Engineer: Which surface of Baculoviral IAP repeat-containing protein 5.1, from Cucujiformia, does this nanobody cover? Both chains are numbered sequentially, without an antibody numbering scheme.

Target: MIVNSQPVHSNLNYFDQQQRRETFKKWVFKENQPCNADKMAEAGFIFTGSLRDPDSAACFFCNKHLDGWEAADDPWKEHLNHAKECDFAKMQVAQDNWTLAQWLDLHYKYQQIVIDKMYQEKRNAVTKMFNKLKRRADIY

Starting nanobody: QVQLVETGGGLVQPGGSLRLSCTASGFDIDNNYLTWYRQAPGKQRELVAVISSSGSYKNYTDSVRGRFTISRDNTKNMVYLQMNSLKPEDTAVYYCNVFGTDSWGQGTQVTVSS

Modelled complex:
């Protein structure tokens, strides 16, 4: 693994459930409620909210953003229901109960997601550049 | 520049214990997952254990779960593998590695035999 300051480095830290848990210091629901910070972190979420948006969270793995949480929500169930293709959501169990093979497989799948995203970003940038050049040529 | 040195291997009888150590130099390990791999003769290198950067998450291959414990000391730039209840099938060269890199040390030989 190459250490750098890019967002990919930040997302790799979030494979650690404790690191995800640390983002929920201002979470809206209390520990005795089903949709508590511990359960949110267990289900793959990081806190993306603020004092104005205290129930905003996103999965570190699939980047699905969810808000409008209710105290009785089950974070694992909501994750899978709203992101049926998320391989993290499909686990439906805490990472302490994963096999090493499952852990490695999820890291492999995450790397594929990152590579696909980088490829699409580069494609989009090239497309925007050529569209800009074509408009300039079409003026005349 | 990145250097990994494994120590602590040796010959031990079945049921015995060994503690492996790995010293990293040339960079800080603080923000990296650290791993132990092993390679038995005629077999491919296999992942044995992983530990997160903070040490709060640990995982093991099924054949060593409950017998081996991975740990780390970020202040000393070291990772460890405590191996208990050793079996002949644990015989291998053991390597530490920073997860996701292709930097390898010489490894340390563990032999479990009478």
């Amino acid at each position: 693994m190459i250490v750098n300051s890019q967002p990919v480095h930040s997302n790799l830290n979030y494979f650690d459930q404790q690191q995800r848990r640390e983002t929920f210091k201002k979470w809206v629901f209390k520990e005795n409620q089903p949709c508590n910070a511990d359960k949110m972190a267990e289900a793959g979420f990081i806190f993306t909210g603020s004092l104005r948006d205290p129930d905003s969270a996103a999965c570190f793995f699939c980047n699905k953003h969810l808000d409008g949480w209710e105290a009785a929500d089950d974070p694992w169930k909501e994750h899978l229901n709203h992101a049926k293709e998320c391989d993290f959501a499909k686990m439906q169990v805490a990472q302490d109960n994963w096999t090493l093979a499952q852990w490695l497989d999820l890291h492999y799948k995450y790397q594929q997601i990152v590579i696909d995203k980088m490829y699409q970003e580069k494609r989009n940038a090239v497309t925007k550049m050529f569209n800009k050049l074509k408009r300039r040529a079409d003026i005349y | 520049q990145v250097q990994l040195v494994e120590t602590g291997g040796g010959l031990v009888q079945p049921g015995g214990s060994l503690r492996l150590s790995c010293t990293a130099s040339g960079f800080d390990i603080d923000n990296n997952y650290l791993t132990w791999y092993r390679q038995a003769p005629g077999k491919q290198r296999e992942l044995v254990a992983v530990i997160s950067s903070s040490g709060s998450y640990k995982n093991y291959t099924d054949s060593v779960r409950g017998r081996f414990t991975i740990s780390r000391d970020n202040t000393k730039n070291m990772v460890y593998l405590q191996m208990n209840s050793l079996k002949p099938e644990d015989t291998a060269v053991y390597y530490c590695n920073v997860f996701g890199t292709d930097s390898w040390g010489q490894g340390t030989q563990v032999t479990v035999s009478s």

Analyst: It covers a helical face bearing target L100, W103, L104 and H107, plus loops carrying D16, Q95 and W98. Binder Y33, L47, V50, Y57, N59 and F99 lie against that face, while CDR2 serines 52, 54 and 56 hydrogen-bond to target D16. All structures and outcomes here are computed, not measured. Each design is compared with the template, the best so far.

Engineer: With S52R in CDR2, would you predict a stronger or weaker binder?

Analyst: Weaker. The serine hydrogen-bonds to target D16, and arginine forms salt bridges with D16 and D96. But the pose shifts, and binder S54 and S56 lose their bonds to D16. Charge pairing apparently does not repay that disruption.

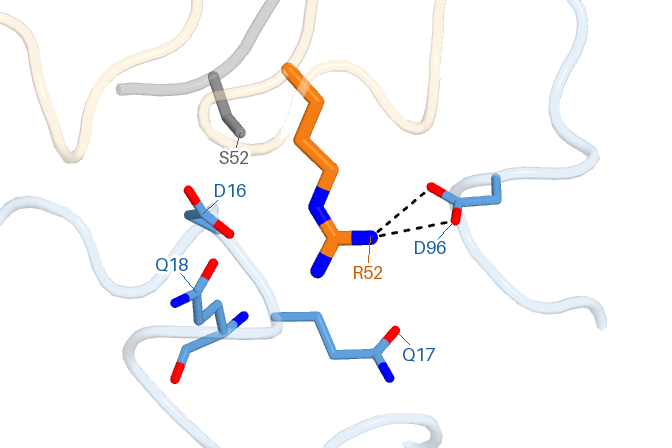
S52R near target D16 and D96, with the old side chain gray, the new one orange and target residues blue. Throughout, dashed lines are the polar contacts of just the one model drawn; the description keeps to bonds found in a majority of the models.

Engineer: Which better describes V50S with S56A, both in CDR2: stronger than the template, or weaker?

Analyst: Much weaker, by prediction, with no reliable pose. Valine's nonpolar contact with target L100 and W103 and serine's hydrogen bond to D16 are both given up, and either loss could be responsible.

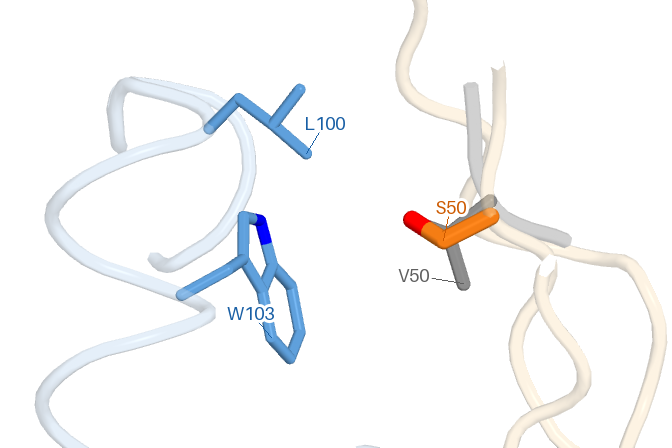
V50S beside target L100 and W103.

Engineer: What happens to affinity with Y57F in CDR2?

Analyst: Predicted affinity falls. Both rings rest against target Q95 and W103, so the contacts do not explain it. The missing hydroxyl may matter at this partly polar site.

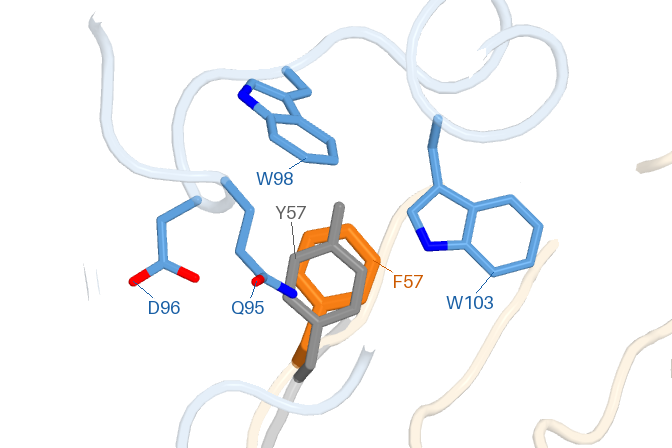
Y57F beside target Q95 and W103.

Engineer: Could N59W, also in CDR2, boost binding?

Analyst: No, predicted binding drops sharply, and the binder cannot be placed with confidence. Asparagine hydrogen-bonds to the backbone of target W98 and touches L100. Tryptophan is probably too bulky for that spot.

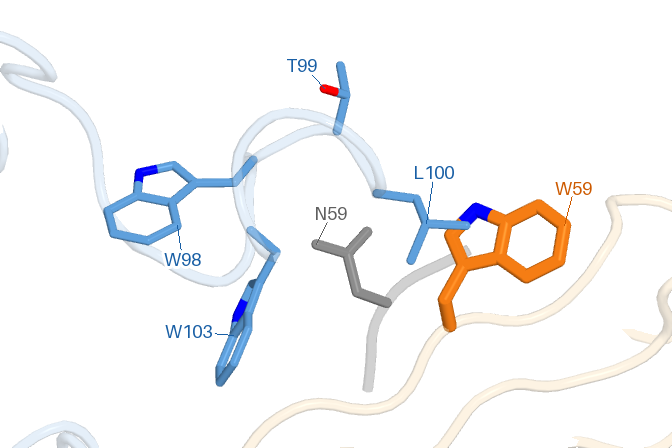
N59W beside target W98 and L100.

Engineer: Is the effect of D30G in CDR1 with G100E in CDR3 positive, negative or null?

Analyst: Positive, as modelled, and this becomes the template. Neither original residue has a steady contact. Now G30 grazes target Q19, and E100 lies against target L12. Binder Y33 gains contact with target D16 and a hydrogen bond to Q95, and binder T35 reaches W103, although S56 loses its bond to D16. The credit cannot be divided between the replacements.

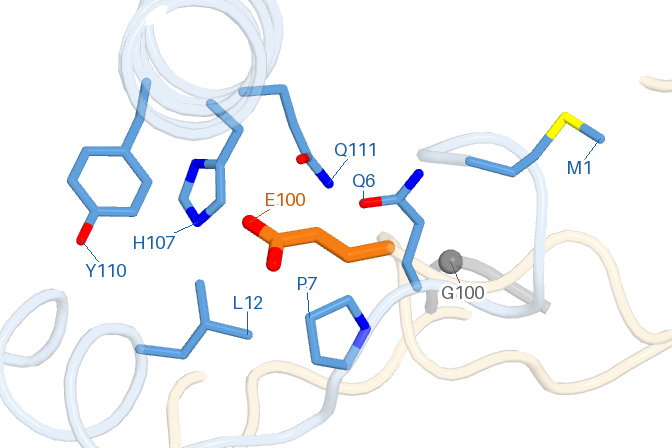
G100E with target L12, H107 and Q111.

Engineer: Which binds more tightly, a design with Y33K in CDR1 and N59S, or the template?

Analyst: The template, by a wide predicted margin; the variant finds no dependable pose. Y33 contacts target F15, D16, Q95, W103 and H107, so lysine may bring charge into a largely aromatic patch. Serine may be too short to keep N59's bond to target W98. Their effects cannot be separated.

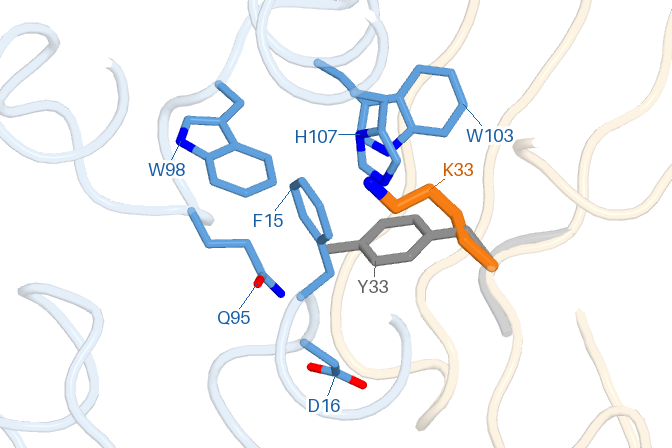
Y33K laid onto the earlier design's pose, near target F15, D16, W103 and H107.

Engineer: Would D102Y in CDR3 make a stronger or weaker binder?

Analyst: Neither; predicted binding is comparable, and the template stays. Aspartate only brushes target S5, and tyrosine only brushes Q111. The position seems too peripheral for this swap to matter.

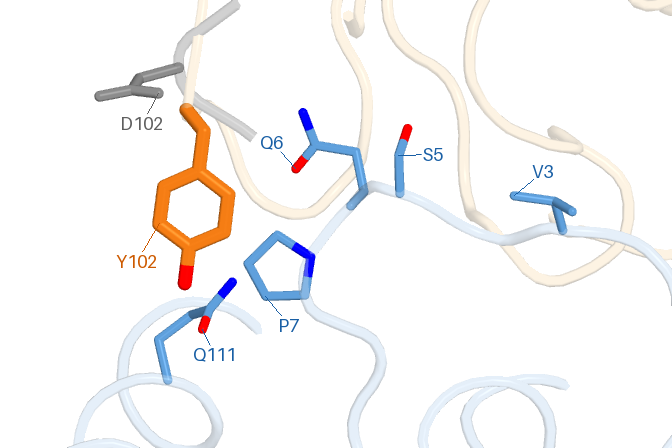
D102Y near target S5 and Q111.

Engineer: Is the CDR2 design S53T better described as stronger or weaker?

Analyst: Weaker, in the prediction. Threonine still touches target D16 but lacks the hydrogen bond that serine's backbone makes to it, and binder N31 loses contact with target N13. The added methyl may disturb the loop's fit.

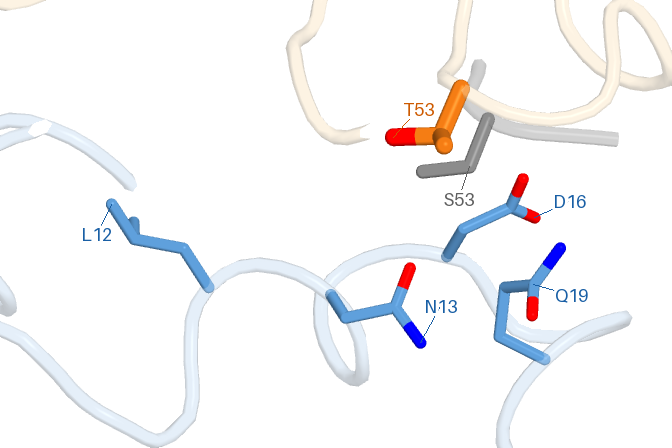
S53T beside target N13 and D16.

Engineer: What does N31G in CDR1 do to affinity?

Analyst: Computed affinity falls. Asparagine rests on target N13, whereas glycine merely skims L12 and N13. Binder Y33 also loses its D16 contact and Q95 bond, suggesting that N31 helps seat the loop.

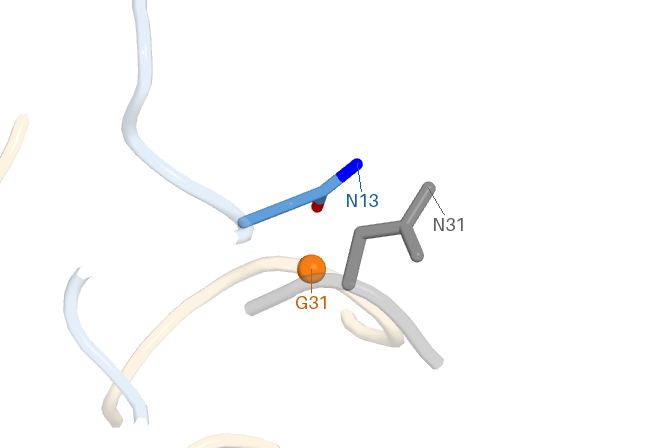
N31G beside target N13.

Engineer: Could N59F improve binding?

Analyst: No, a large reduction is predicted. Phenylalanine contacts target W98, L100 and W103 but cannot make asparagine's hydrogen bond. The pose moves, and binder T35 and L47 come away from W103. As with tryptophan, a large ring seems a poor substitute for the small amide.

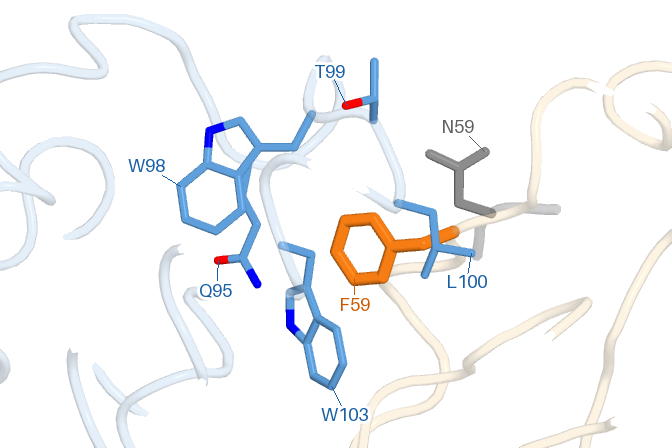
N59F among target W98, L100 and W103.

Engineer: Is S54L in CDR2 positive, negative or null for affinity?

Analyst: Positive by prediction, so it joins the template. Serine hydrogen-bonds to target D16 and Q18; leucine instead leans on Q19. The binder resettles, with Y33 leaving target F15 for L12 and bonding to the backbones of L12 and D16. The new packing and pose apparently outweigh the lost polar contacts.

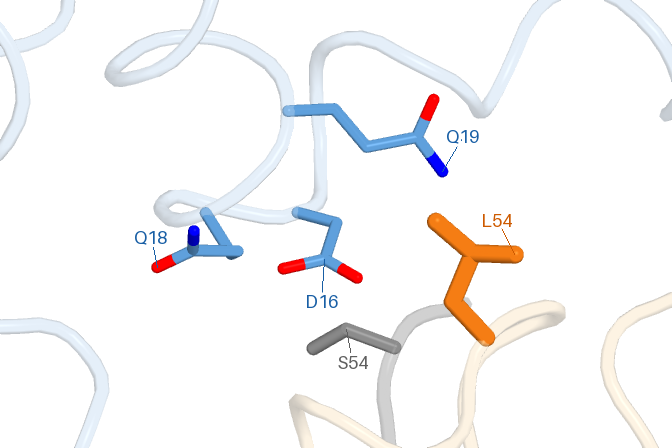
S54L near target D16, Q18 and Q19.

Engineer: Compare S56R with the template: which binds more tightly?

Analyst: The template is predicted to be far tighter. Arginine keeps the contact with target Q18 but loses serine's hydrogen bond to D16, and forms no salt bridge. Binder S52 loses its D16 bond too, and Y33 leaves target L12. A long side chain probably cannot fit this close arrangement.

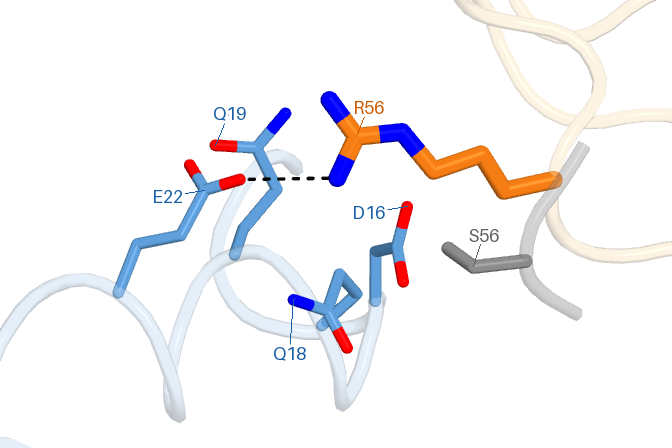
S56R near target D16 and Q18.

Engineer: Would you expect Y57R to give a stronger or weaker binder?

Analyst: Much weaker, with no credible modelled pose. Tyrosine here lies against target Q95 and W103 and hydrogen-bonds to the Q95 backbone. Flexible, charged arginine presumably cannot stand in for the ring, even with target aspartates nearby.

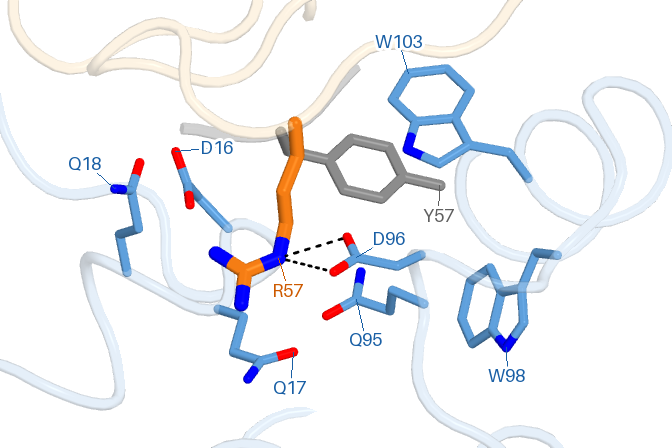
Y57R near target D16, Q95, D96 and W103.

Engineer: Which describes L54K with S56D, stronger or weaker?

Analyst: Weaker, as computed. Lysine makes only glancing contact with target Q18 and Q19, where leucine packs against Q19. Aspartate puts a negative charge beside target D16 in place of a hydrogen bond, and the pose shifts. Repulsion is plausible, but neither replacement is isolated.

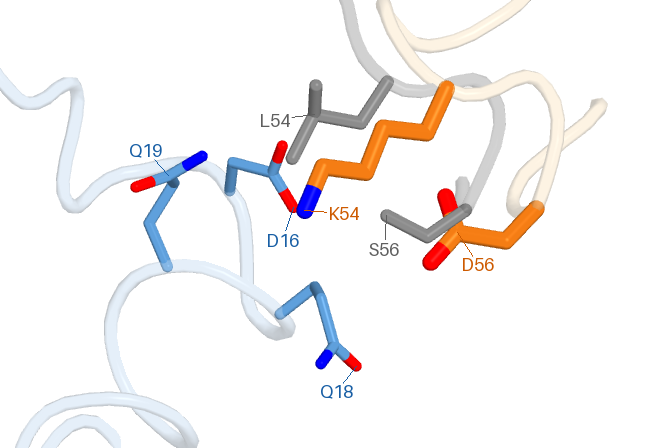
L54K and S56D near target D16, Q18 and Q19.

Engineer: How does affinity respond to L54G?

Analyst: Predicted affinity falls steeply. Glycine's backbone bonds to target D16, but the packing on Q19 disappears. In the shifted pose, binder Y33 returns from target L12 to F15, and Y57 loses its Q95 bond. Leucine's bulk may help hold the binder's orientation.

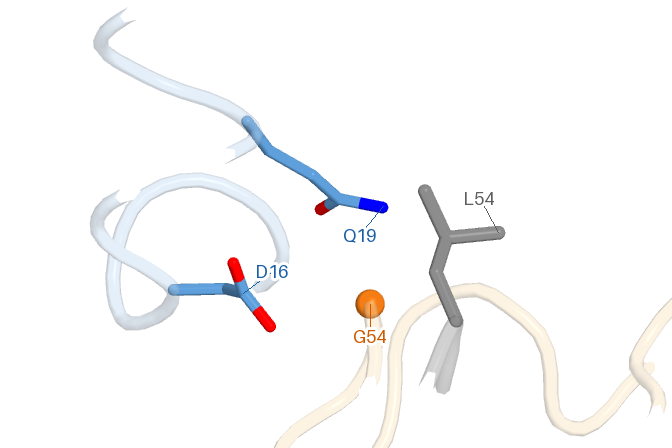
L54G near target D16 and Q19.

Engineer: Could Y33G strengthen binding?

Analyst: Yes, it is predicted to, and it becomes the template. Tyrosine packs against target L12 and W103 and bonds to the L12 and D16 backbones, while glycine hardly reaches W103. Yet the binder repositions: N31 makes a backbone hydrogen bond with target N13, V50 meets L100, and S52 meets W103. Some contacts go, including binder S53's bond to target Q19. Removing the ring may let its neighbours fit better.

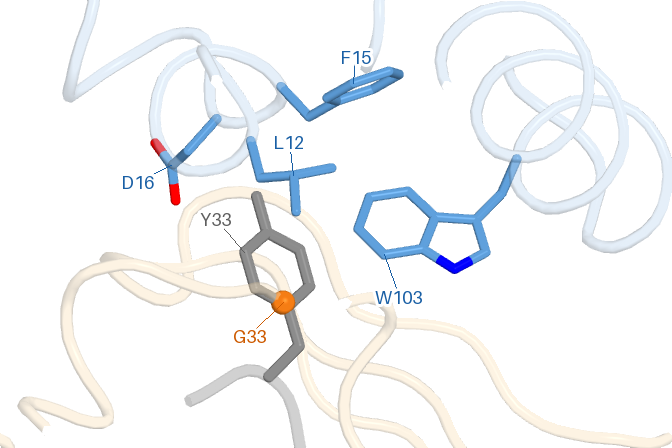
Y33G near target L12, D16 and W103.

Engineer: Is the effect of Y57I positive, negative or null?

Analyst: Strongly negative in the model, leaving the pose uncertain. Tyrosine now contacts target Q95, W98 and W103 and hydrogen-bonds to the W98 and T99 backbones. Isoleucine offers neither the flat ring nor the hydroxyl, and both probably contribute.

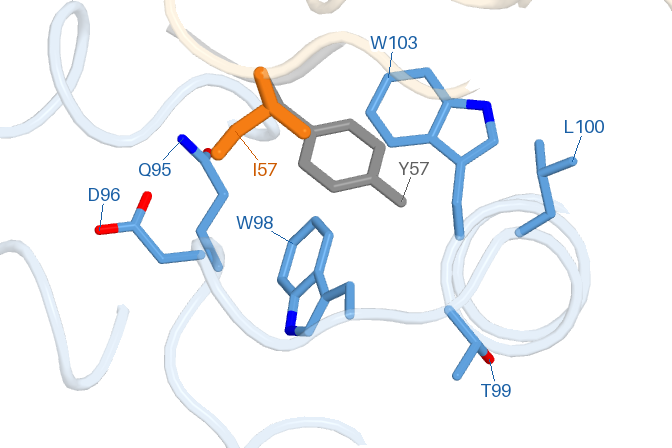
Y57I laid onto the earlier design's pose, near target Q95, W98, T99 and W103.

Engineer: Which is tighter, F99L in CDR3 or the template?

Analyst: Neither; they are predicted to be about equivalent, so the template stays. Phenylalanine touches target W103, L104 and H107, and its backbone bonds to Q111. Leucine keeps only H107, and binder N31 loses its bond to target N13. The contacts do not explain why this costs so little.

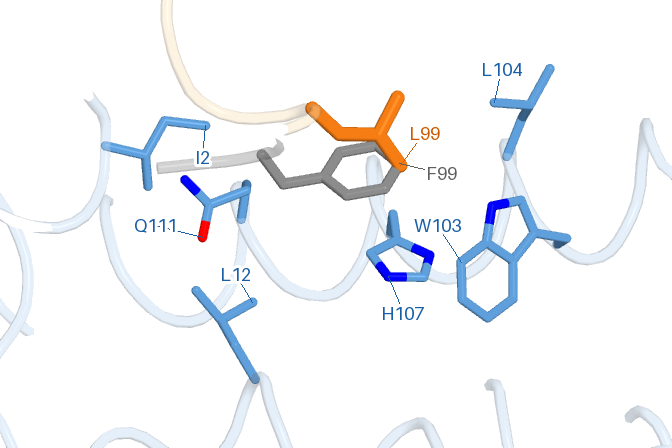
F99L near target W103, L104, H107 and Q111.

Engineer: Which design comes out best overall?

Analyst: The one carrying D30G, Y33G, S54L and G100E. It has a confidently modelled interface and is predicted to bind far better than the start.

Its sequence: QVQLVETGGGLVQPGGSLRLSCTASGFDIGNNGLTWYRQAPGKQRELVAVISSLGSYKNYTDSVRGRFTISRDNTKNMVYLQMNSLKPEDTAVYYCNVFETDSWGQGTQVTVSS

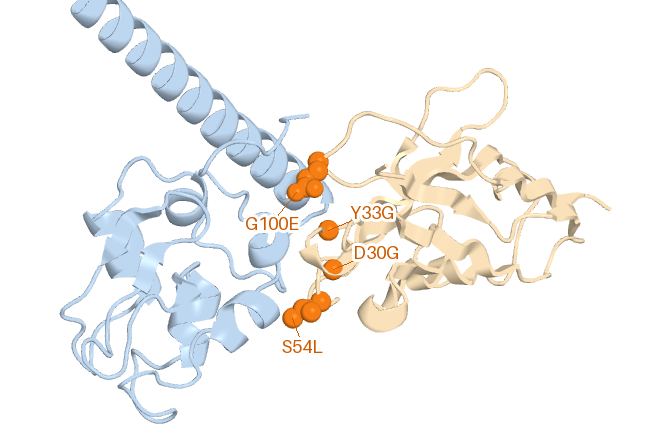
The final complex, with the target pale blue, the binder pale orange and side chains that differ from the start as orange spheres.

Engineer: What does this target want from a binder?

Analyst: The predictions favor a close-fitting CDR2 that wraps target D16 in hydrogen bonds, from the serine side chains at binder 52 and 56 and the backbone of 53 through 56. They favor serine over threonine at 53, and leucine at 54 against target Q18 and Q19. Binder 57 does best as tyrosine, with its ring against target W98 and W103 and its hydroxyl available for bonding, and 59 as asparagine beside target L100.

Nonpolar binder L47, V50 and F99 cover the target helix, though leucine is tolerated at 99. Binder N31 sits against target N13, and glycine at 33 beats tyrosine once L54 is present. G30 and E100 are supported only as a pair.

The predictions argue against arginine at binder 52, 56 or 57, large rings at 59, glycine at 31 or 54, and probably an acid facing target D16. Fit across the whole interface appears to matter more than any added charge pair or bulky contact.